# Fitting a minibinder to an acidic face of a HEAT repeat protein

This site mixes two kinds of chemistry: glutamates and aspartates that are costly to pull out of water, and a modest nonpolar patch lying among them. A binder has to accommodate both along the target's helices and beside its N-terminal loop. The target is a HEAT repeat domain-containing protein from Rhodopirellula, and the starting design is a 73-residue minibinder.

Target sequence: MMSENELSLSELESLARQENVHGKTVDCLLALQSDDEEVRTWAAEVLSGSVEPTADEEEEMAGLLETVLYEGEDGESWSPLASDQLYWTATMLGRLPQIDASTAKVLQELADTSADALASAAKRARSVLGRLGK

Starting binder sequence: SRLERELRRILDRYPSLEEYLRRESDEELEEAERELGRLIREEMAAGGSYSIIRLGLRVRLAIRKQLDARRAA

Computed backbone of the complex, before any changes:
């Protein structure tokens, strides 16, 4: 019996129907790396909807962004899944009313990335930073 | 898991994470930060516990913040 440590397909479908989703941002971002394509698809649906990230989740999102961004520097190109995860993490950070300077620094590093694999995520990061006045 | 083991090593070294961050050498902090990055990715790829992954993300970021603060001083 799996605990609440993973989001099941049925849980994601339920979250996608809710108008305001709180406290599930990081779990949805982690679900973007699921081996199950349906889980990945529904996680993106939830994130595209009414997910409202909290300030408590900012640290985890910044950490995720940095972890995924830096691991690609070890001679591996970023996978499409990693690129999607960076894109949605930047998107969620943009929904916060403000972000810490250390978070903005990591987001700027993504924004400055020139790799083709990350073009969409980098463009999103630049847009988010502009909107947040950074 | 290897991520759990590394987190336990870090979090049990001193009475608190704050003490670990303040008292450990640059070399230890740099190694822990790099190892956590690899282990977080391994855990994500293995479908590991989200709560453990999230703890890893928080600890890794705290280490990075401490290293940045030391370099700015």
């Amino acid at each position: 019996m799996m605990s609440e440590n993973e989001l099941s397909l049925s849980e994601l479908e339920s979250l996608a129907r809710q108008e305001n989703v709180h406290g599930k941002t990081v779990d949805c971002l982690l679900a973007l790396q699921s081996d199950d394509e349906e889980v990945r698809t529904w996680a993106a649906e939830v994130l595209s909807g009414s997910v409202e990230p909290t300030a408590d989740e900012e640290e985890e999102m910044a950490g995720l962004l940095e972890t995924v961004l830096y691991e690609g520097e070890d001679g591996e190109s970023w996978s499409p899944l990693a690129s999607d995860q960076l894109y949605w993490t930047a998107t969620m950070l943009g929904r916060l009313p403000q972000i810490d300077a250390s978070t903005a620094k990591v987001l700027q590093e993504l924004a400055d990335t020139s790799a083709d694999a990350l073009a969409s995520a980098a463009k999103r990061a630049r847009s988010v930073l502009g909107r947040l006045g950074k | 898991s290897r991520l759990e083991r590394e987190l336990r090593r870090i979090l049990d070294r001193y009475p608190s994470l704050e003490e670990y961050l303040r008292r450990e050498s640059d070399e230890e902090l740099e190694e822990a930060e790099r190892e956590l990055g690899r282990l977080i990715r391994e855990e994500m790829a293995a479908g590991g516990s989200y709560s453990i992954i999230r703890l890893g993300l928080r600890v890794r970021l705290a280490i990075r913040k401490q290293l940045d603060a030391r370099r700015a001083a």

The binder uses its third and fourth helices. Its I40, M44, I53 and L57 cover target L30, L64 and T67, while its R54, R58, R64 and K65 pair with nearby carboxylates.

All structures and binding changes here are computed, and none has been checked by experiment. Each candidate is made from, and compared with, the best design so far, called the template. Edits always refer to the binder.

## R41E + R58P

When R41E + R58P is introduced into the template, predicted binding is essentially unchanged. On helix 3, the new glutamate stays against target E71 but leaves T67. On helix 4, proline touches target E59 and E60 without the arginine's salt bridge to E60, and binder K65 loses its bridge to target E59. Lost ion pairs and a proline within a helix would normally be costly, and the contacts do not explain the tolerance. Neither edit is kept.

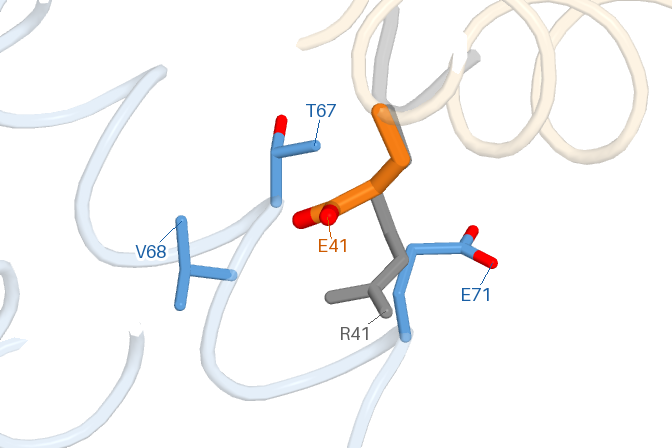
R41E beside target T67, V68 and E71, with the old side chain in gray, the new one in orange and target residues in blue. Throughout, dashed lines are the polar contacts of just the one model drawn; only those that persist from model to model count as bonds in the text.

## R38I + S49T

In silico, the affinity of R38I + S49T is on par with the template's. Binder position 38 gives up a backbone hydrogen bond to target E71, while threonine in the binder's loop settles against target N5, which serine only grazes. Either both changes are minor or they offset each other. The template stands.

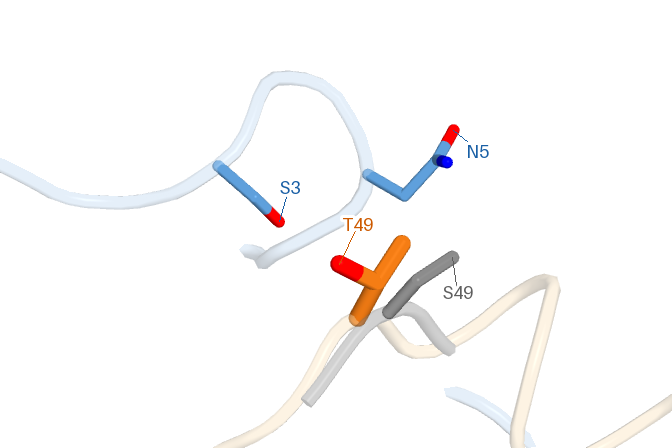
S49T near target S3 and N5.

## L57K + R58V

What L57K + R58V produces is far weaker predicted binding, and the candidate cannot be placed reliably on the target. In the template, binder L57 rests on target L64 and binder R58 pairs with target E60. Putting a charge into a nonpolar contact while removing the adjacent salt bridge is a plausible cause.

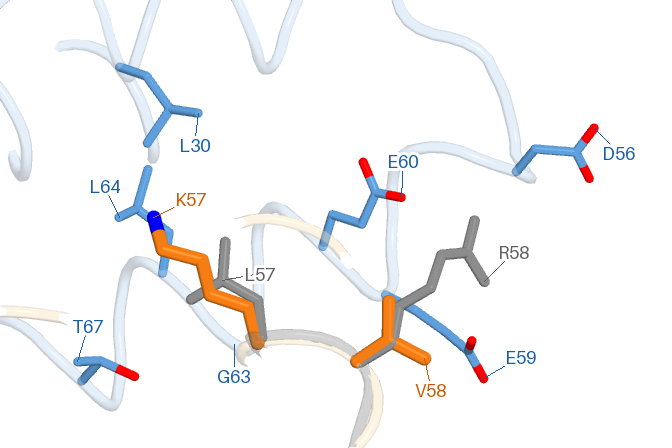
L57K + R58V laid onto the template's pose, with target E60, G63 and L64.

## G37N + M44I

With G37N + M44I, binding drops, per the model. Asparagine adds a hydrogen bond to target T67 where glycine hardly makes contact. Isoleucine keeps methionine's contact with target L30 but trades L64 for Q33, perhaps because a branched chain has less reach. Binder R60 and R64 also lose their polar links to target T67 and E66, so the cost may be spread across the interface.

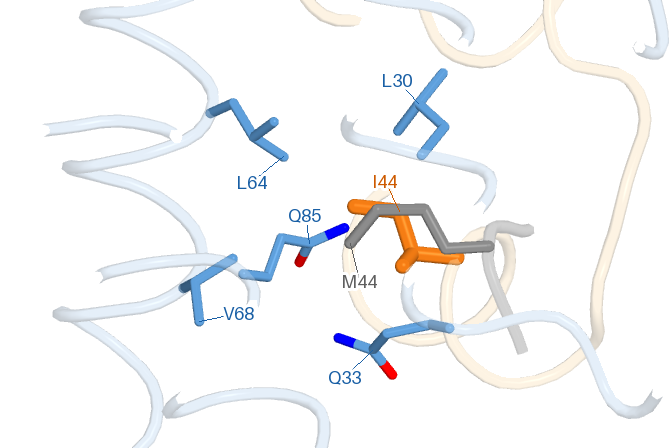
M44I among target L30, Q33 and L64.

## R41K + R60E

The modeled complex suggests that R41K + R60E loosens binding. Lysine hydrogen-bonds to the backbone of target E71 but no longer lies against T67. The glutamate at binder position 60 preserves a hydrogen bond to target T67, yet brings a negative charge close to target E66. That repulsion is a likely contributor.

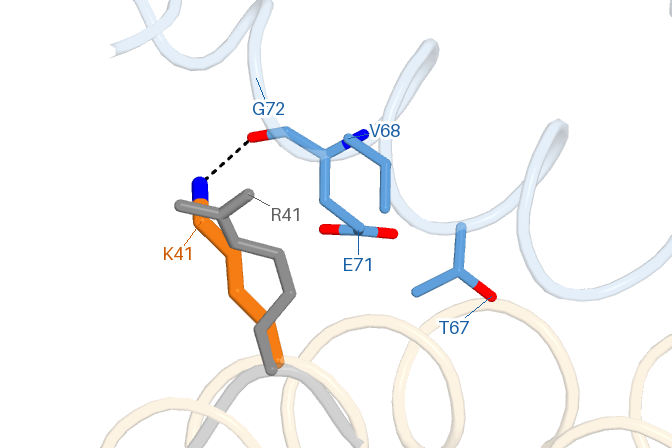
R41K beside target T67, E71 and G72.

## R38A + S49N

The binder is changed by R38A + S49N, with no net effect on predicted binding. Position 38 again loses its link to target E71, and the loop asparagine gains a hydrogen bond to target N5. Both positions appear permissive. The starting design remains the template.

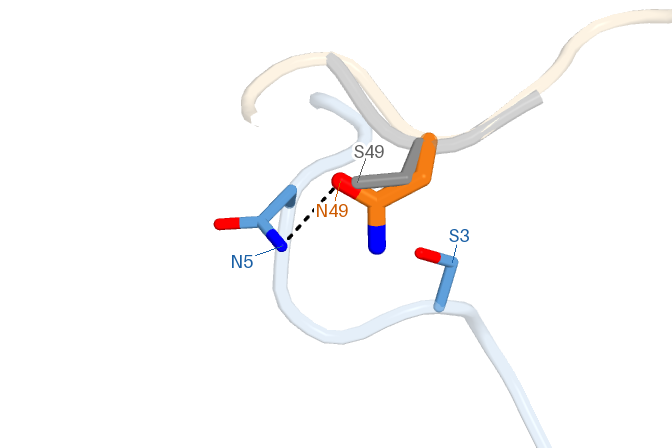
S49N near target S3 and N5.

## E33K + R60H

When E33K + R60H is introduced, predicted binding improves greatly. On helix 3, binder E33 sits close to the like charge of target E66, and lysine turns that encounter into a salt bridge. On helix 4, histidine keeps the arginine's hydrogen bond to target T67 and lies against both E66 and T67. Binder L61 gains contact with target A62 and G63, although binder K65 loses its bridge to target E59.

Replacing repulsion with attraction is an appealing explanation, but neither edit is tested alone. Both are carried forward in the new template.

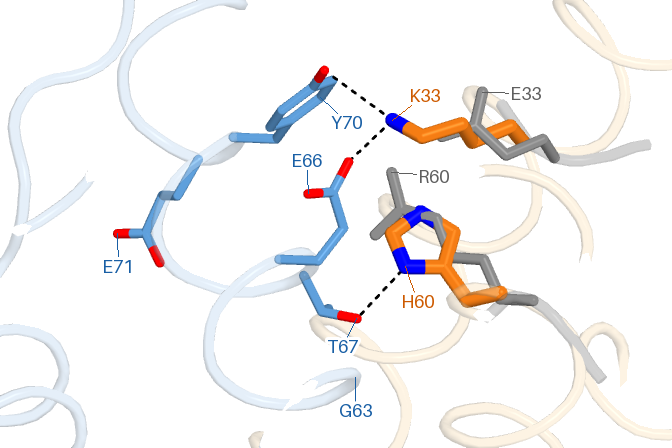
E33K + R60H with target E66, T67 and Y70.

## K33E + S51R

The computed affinity of K33E + S51R declines sharply relative to the new template. Binder position 51 only brushes the target's N-terminal loop, whether as serine or arginine. Position 33 exchanges its salt bridge with target E66 for the original repulsion, which makes the charge reversal the likelier cause.

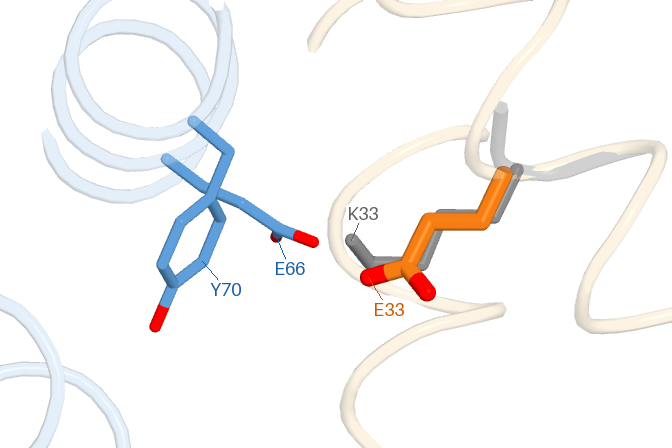
K33E beside target E66 and Y70.

## R54N + H60N

R54N + H60N yields much weaker modeled binding and a different pose. In the template, binder R54 lies across target V26 and bridges D27 and E60. The short, neutral asparagine instead meets target E6 and the backbone of L30. Binder N60 retains a hydrogen bond to target T67 but lacks the histidine's packing. The shift suggests that the lost contacts help hold helix 4 in register.

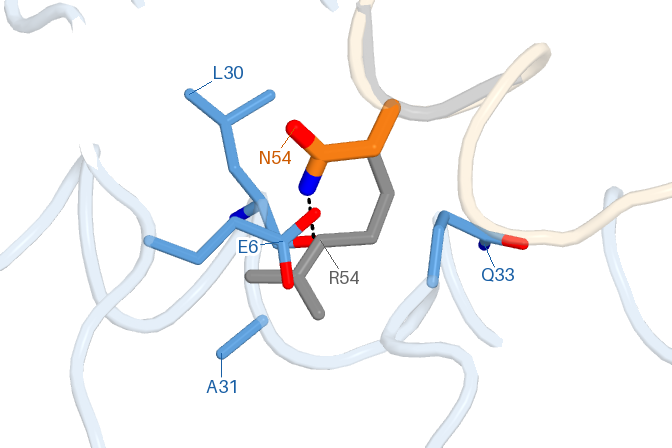
R54N with the template binder laid onto the new pose, near target E6, L30 and A31.

## I40R + L57M

With I40R + L57M, binding falls steeply, per the model, and no dependable pose emerges. The template's I40 covers target T67, and its L57 fits against target G63 and L64. A long charged chain and a more flexible nonpolar one may fit this close-packed area poorly, though their effects cannot be separated.

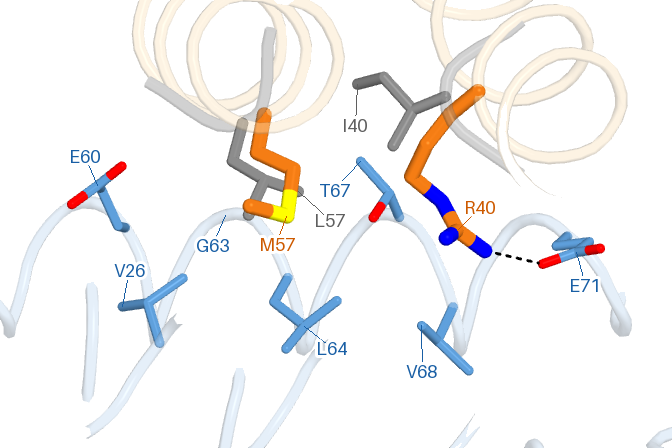
I40R + L57M with target G63, L64 and T67.

## R54A + L57H

Modeling suggests that R54A + L57H loosens binding severely, leaving the binder's placement uncertain. Alanine cannot replace the arginine's salt bridges to target D27 and E60, and histidine puts a polar ring where leucine meets target G63 and L64. Helix 4 probably loses charge pairing and nonpolar fit together.

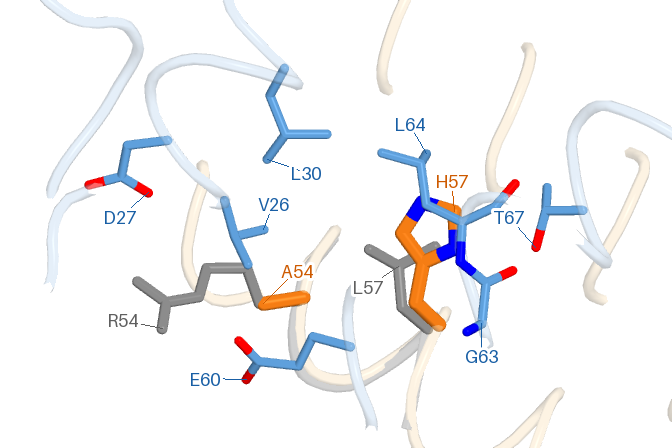
R54A + L57H laid onto the template's pose, with target D27, E60 and L64.

## K33Y + Y50H

The binder is changed by K33Y + Y50H, and predicted binding is impaired. Binder Y33 hydrogen-bonds to target E66 and touches Y70, but cannot form a salt bridge. On helix 4, binder H50 gains a hydrogen bond to target D27 while losing those to the backbone of E4 and A31. Binder H60 also leaves target E66. The new contacts apparently do not repay these losses.

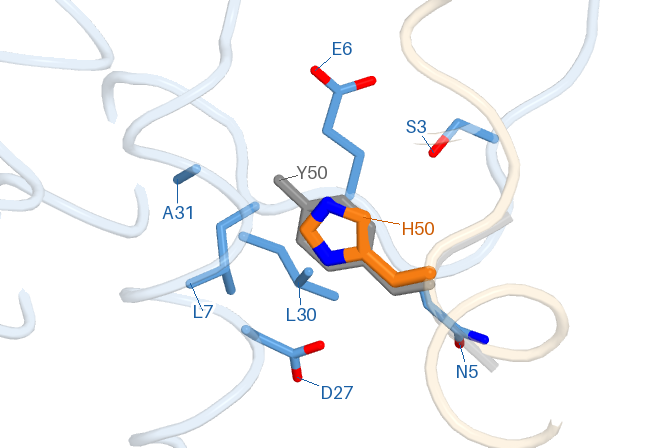
Y50H among target N5, E6, D27 and L30.

## K33A + H60R

When K33A + H60R enters the template, predicted binding weakens. Alanine makes no lasting contact with the target. The restored arginine takes over a salt bridge to target E66 but lacks the histidine's contacts with T67, and packing thins at binder L57, R58 and L61. Pairing with target E66 from position 60 thus seems an inadequate substitute for the template's arrangement.

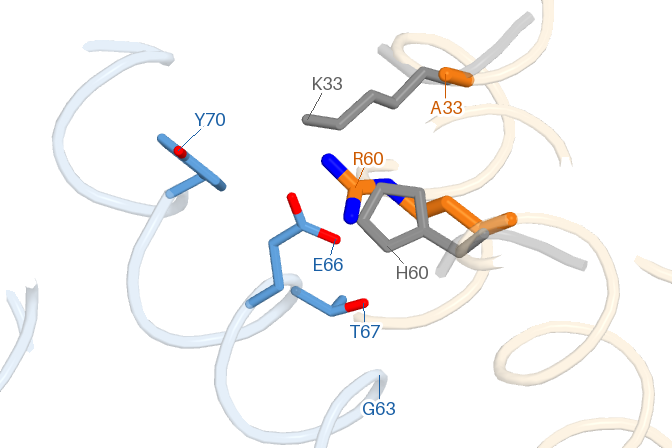
K33A + H60R with target E66, T67 and Y70.

## M44I + R54M

In silico, the affinity of M44I + R54M declines by a large margin. Binder I44 again trades target L64 for Q33. Binder M54 still covers target V26 and E60 but has no charge to offer D27 or E60. The earlier candidate containing M44I suffers less, albeit from a different template, which suggests that position 54 needs charge as well as length.

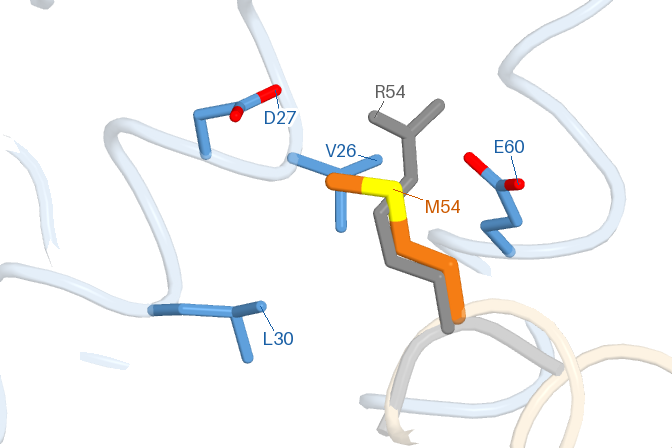
R54M among target V26, D27, L30 and E60.

## K33R + K65R

What K33R + K65R produces is weaker predicted binding. Binder R33 keeps the bridge to target E66 and adds a hydrogen bond to Y70. Binder R65 pairs with target E59 and D100, where lysine simply touches S102. However, binder L57 and R58 lose some packing, and binder H60 loses its hydrogen bond to target T67. The bulkier arginines may gain their contacts at the expense of the central fit.

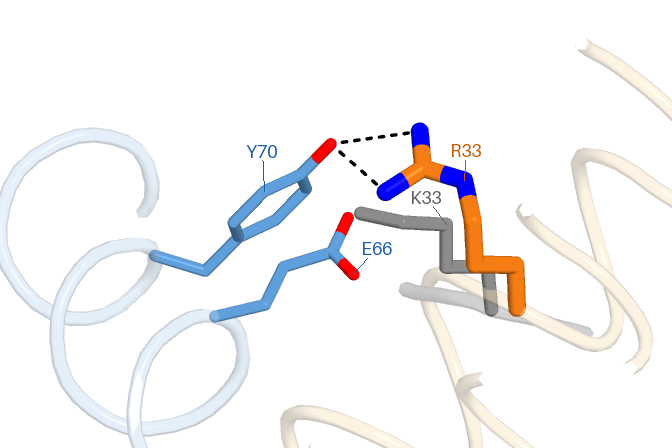
K33R beside target E66 and Y70.

## R54E + K65L

With R54E + K65L, binding drops heavily, per the model, and the complex has no well-defined arrangement. In the template's pose, glutamate would face target D27 and E60, the carboxylates that arginine pairs with, so repulsion is a likely cause. Any effect of replacing the lysine next to target S102 is unresolved.

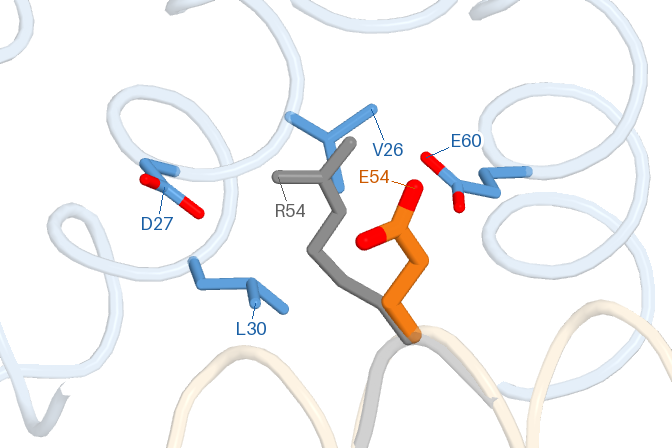
R54E laid onto the template's pose, with target V26, D27 and E60.

## D26T + L61A

The modeled complex suggests that D26T + L61A leaves binding about the same. Binder position 26 stays out of contact. Alanine keeps the leucine's contact with target E59 but not those with A62 and G63. Elsewhere, binder R54 gains a bridge to target E57 while binder H60 leaves target T67. Leucine seems dispensable at position 61, but neither edit is adopted.

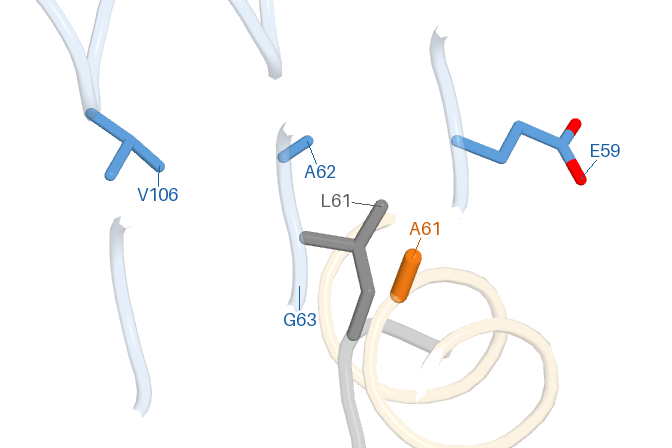
L61A near target E59, A62 and G63.

## Y50R + L61H

The binder is changed by Y50R + L61H, and predicted binding is enhanced. Arginine gives up the tyrosine's contacts with target L30 and A31, but runs along the loop from E4 to L7 and forms salt bridges with E4 and D27, despite the nearby positive charge of target K24. Histidine keeps the leucine's contacts with target E59 and A62, leaves G63, touches S102 and hydrogen-bonds to T103. Binder R54 also reaches target E57 and the backbone of G23, while binder H60 loses its hydrogen bond to target T67.

Both new side chains plausibly suit their polar surroundings, and the gain belongs to the pair. Both are carried forward.

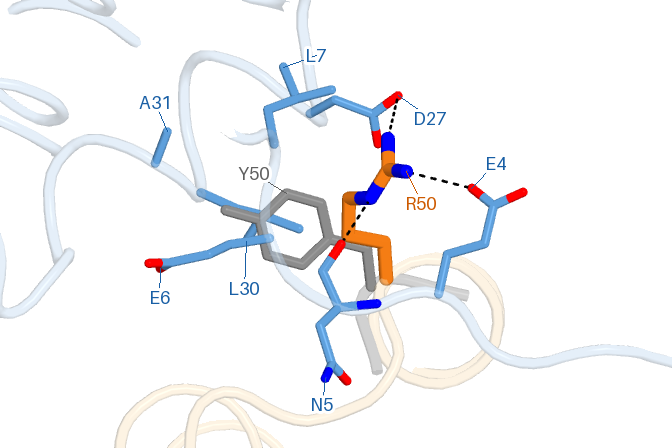
Y50R among target E4, N5, E6, L7 and D27.

## The design with E33K + Y50R + R60H + L61H

The best design overall carries E33K + Y50R + R60H + L61H. It is predicted to bind far better than the starting design, with a confidently modeled interface.

Final binder sequence: SRLERELRRILDRYPSLEEYLRRESDEELEEAKRELGRLIREEMAAGGSRSIIRLGLRVHHAIRKQLDARRAA

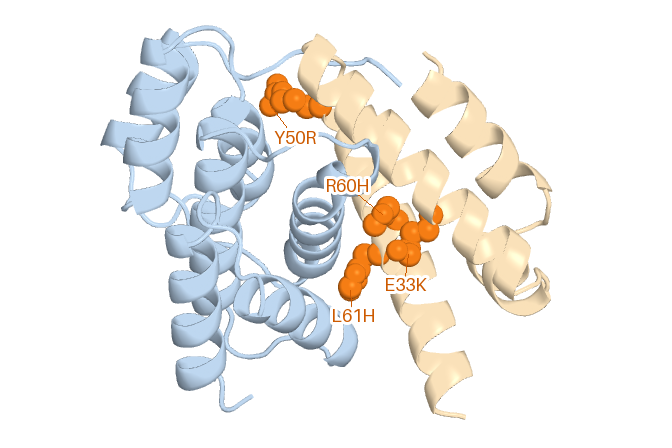
The whole final complex, with the target in pale blue, the binder in pale orange and the side chains changed by E33K + Y50R + R60H + L61H as orange spheres.

## What this target wants from a binder

The predictions favor a nonpolar center surrounded by well-placed positive charges. In the center, binder I40, M44, I53 and L57 cover target L30, G63, L64 and T67. Around it, binder R54 pairs with target D27, E57 and E60, binder K33 with target E66, and binder R50 with target E4 and D27. Histidines at binder positions 60 and 61 accompany the gains, offering compact rings that can both pack and hydrogen-bond. Binder R41, R58, R64 and K65 add further salt bridges, although positions 41 and 58 tolerate change in one early candidate. Binder positions 26, 38 and 49 appear forgiving.

Because the edits come in pairs, these assignments are inferences. The clearest warnings concern binder R54 and L57, since every candidate that replaces either is predicted to bind far more weakly. The predictions also disfavor acidic side chains facing target E66 and isoleucine at binder position 44. Extra salt bridges are no guarantee, as K33R + K65R shows: the favored charges reach their partners while leaving the central packing intact.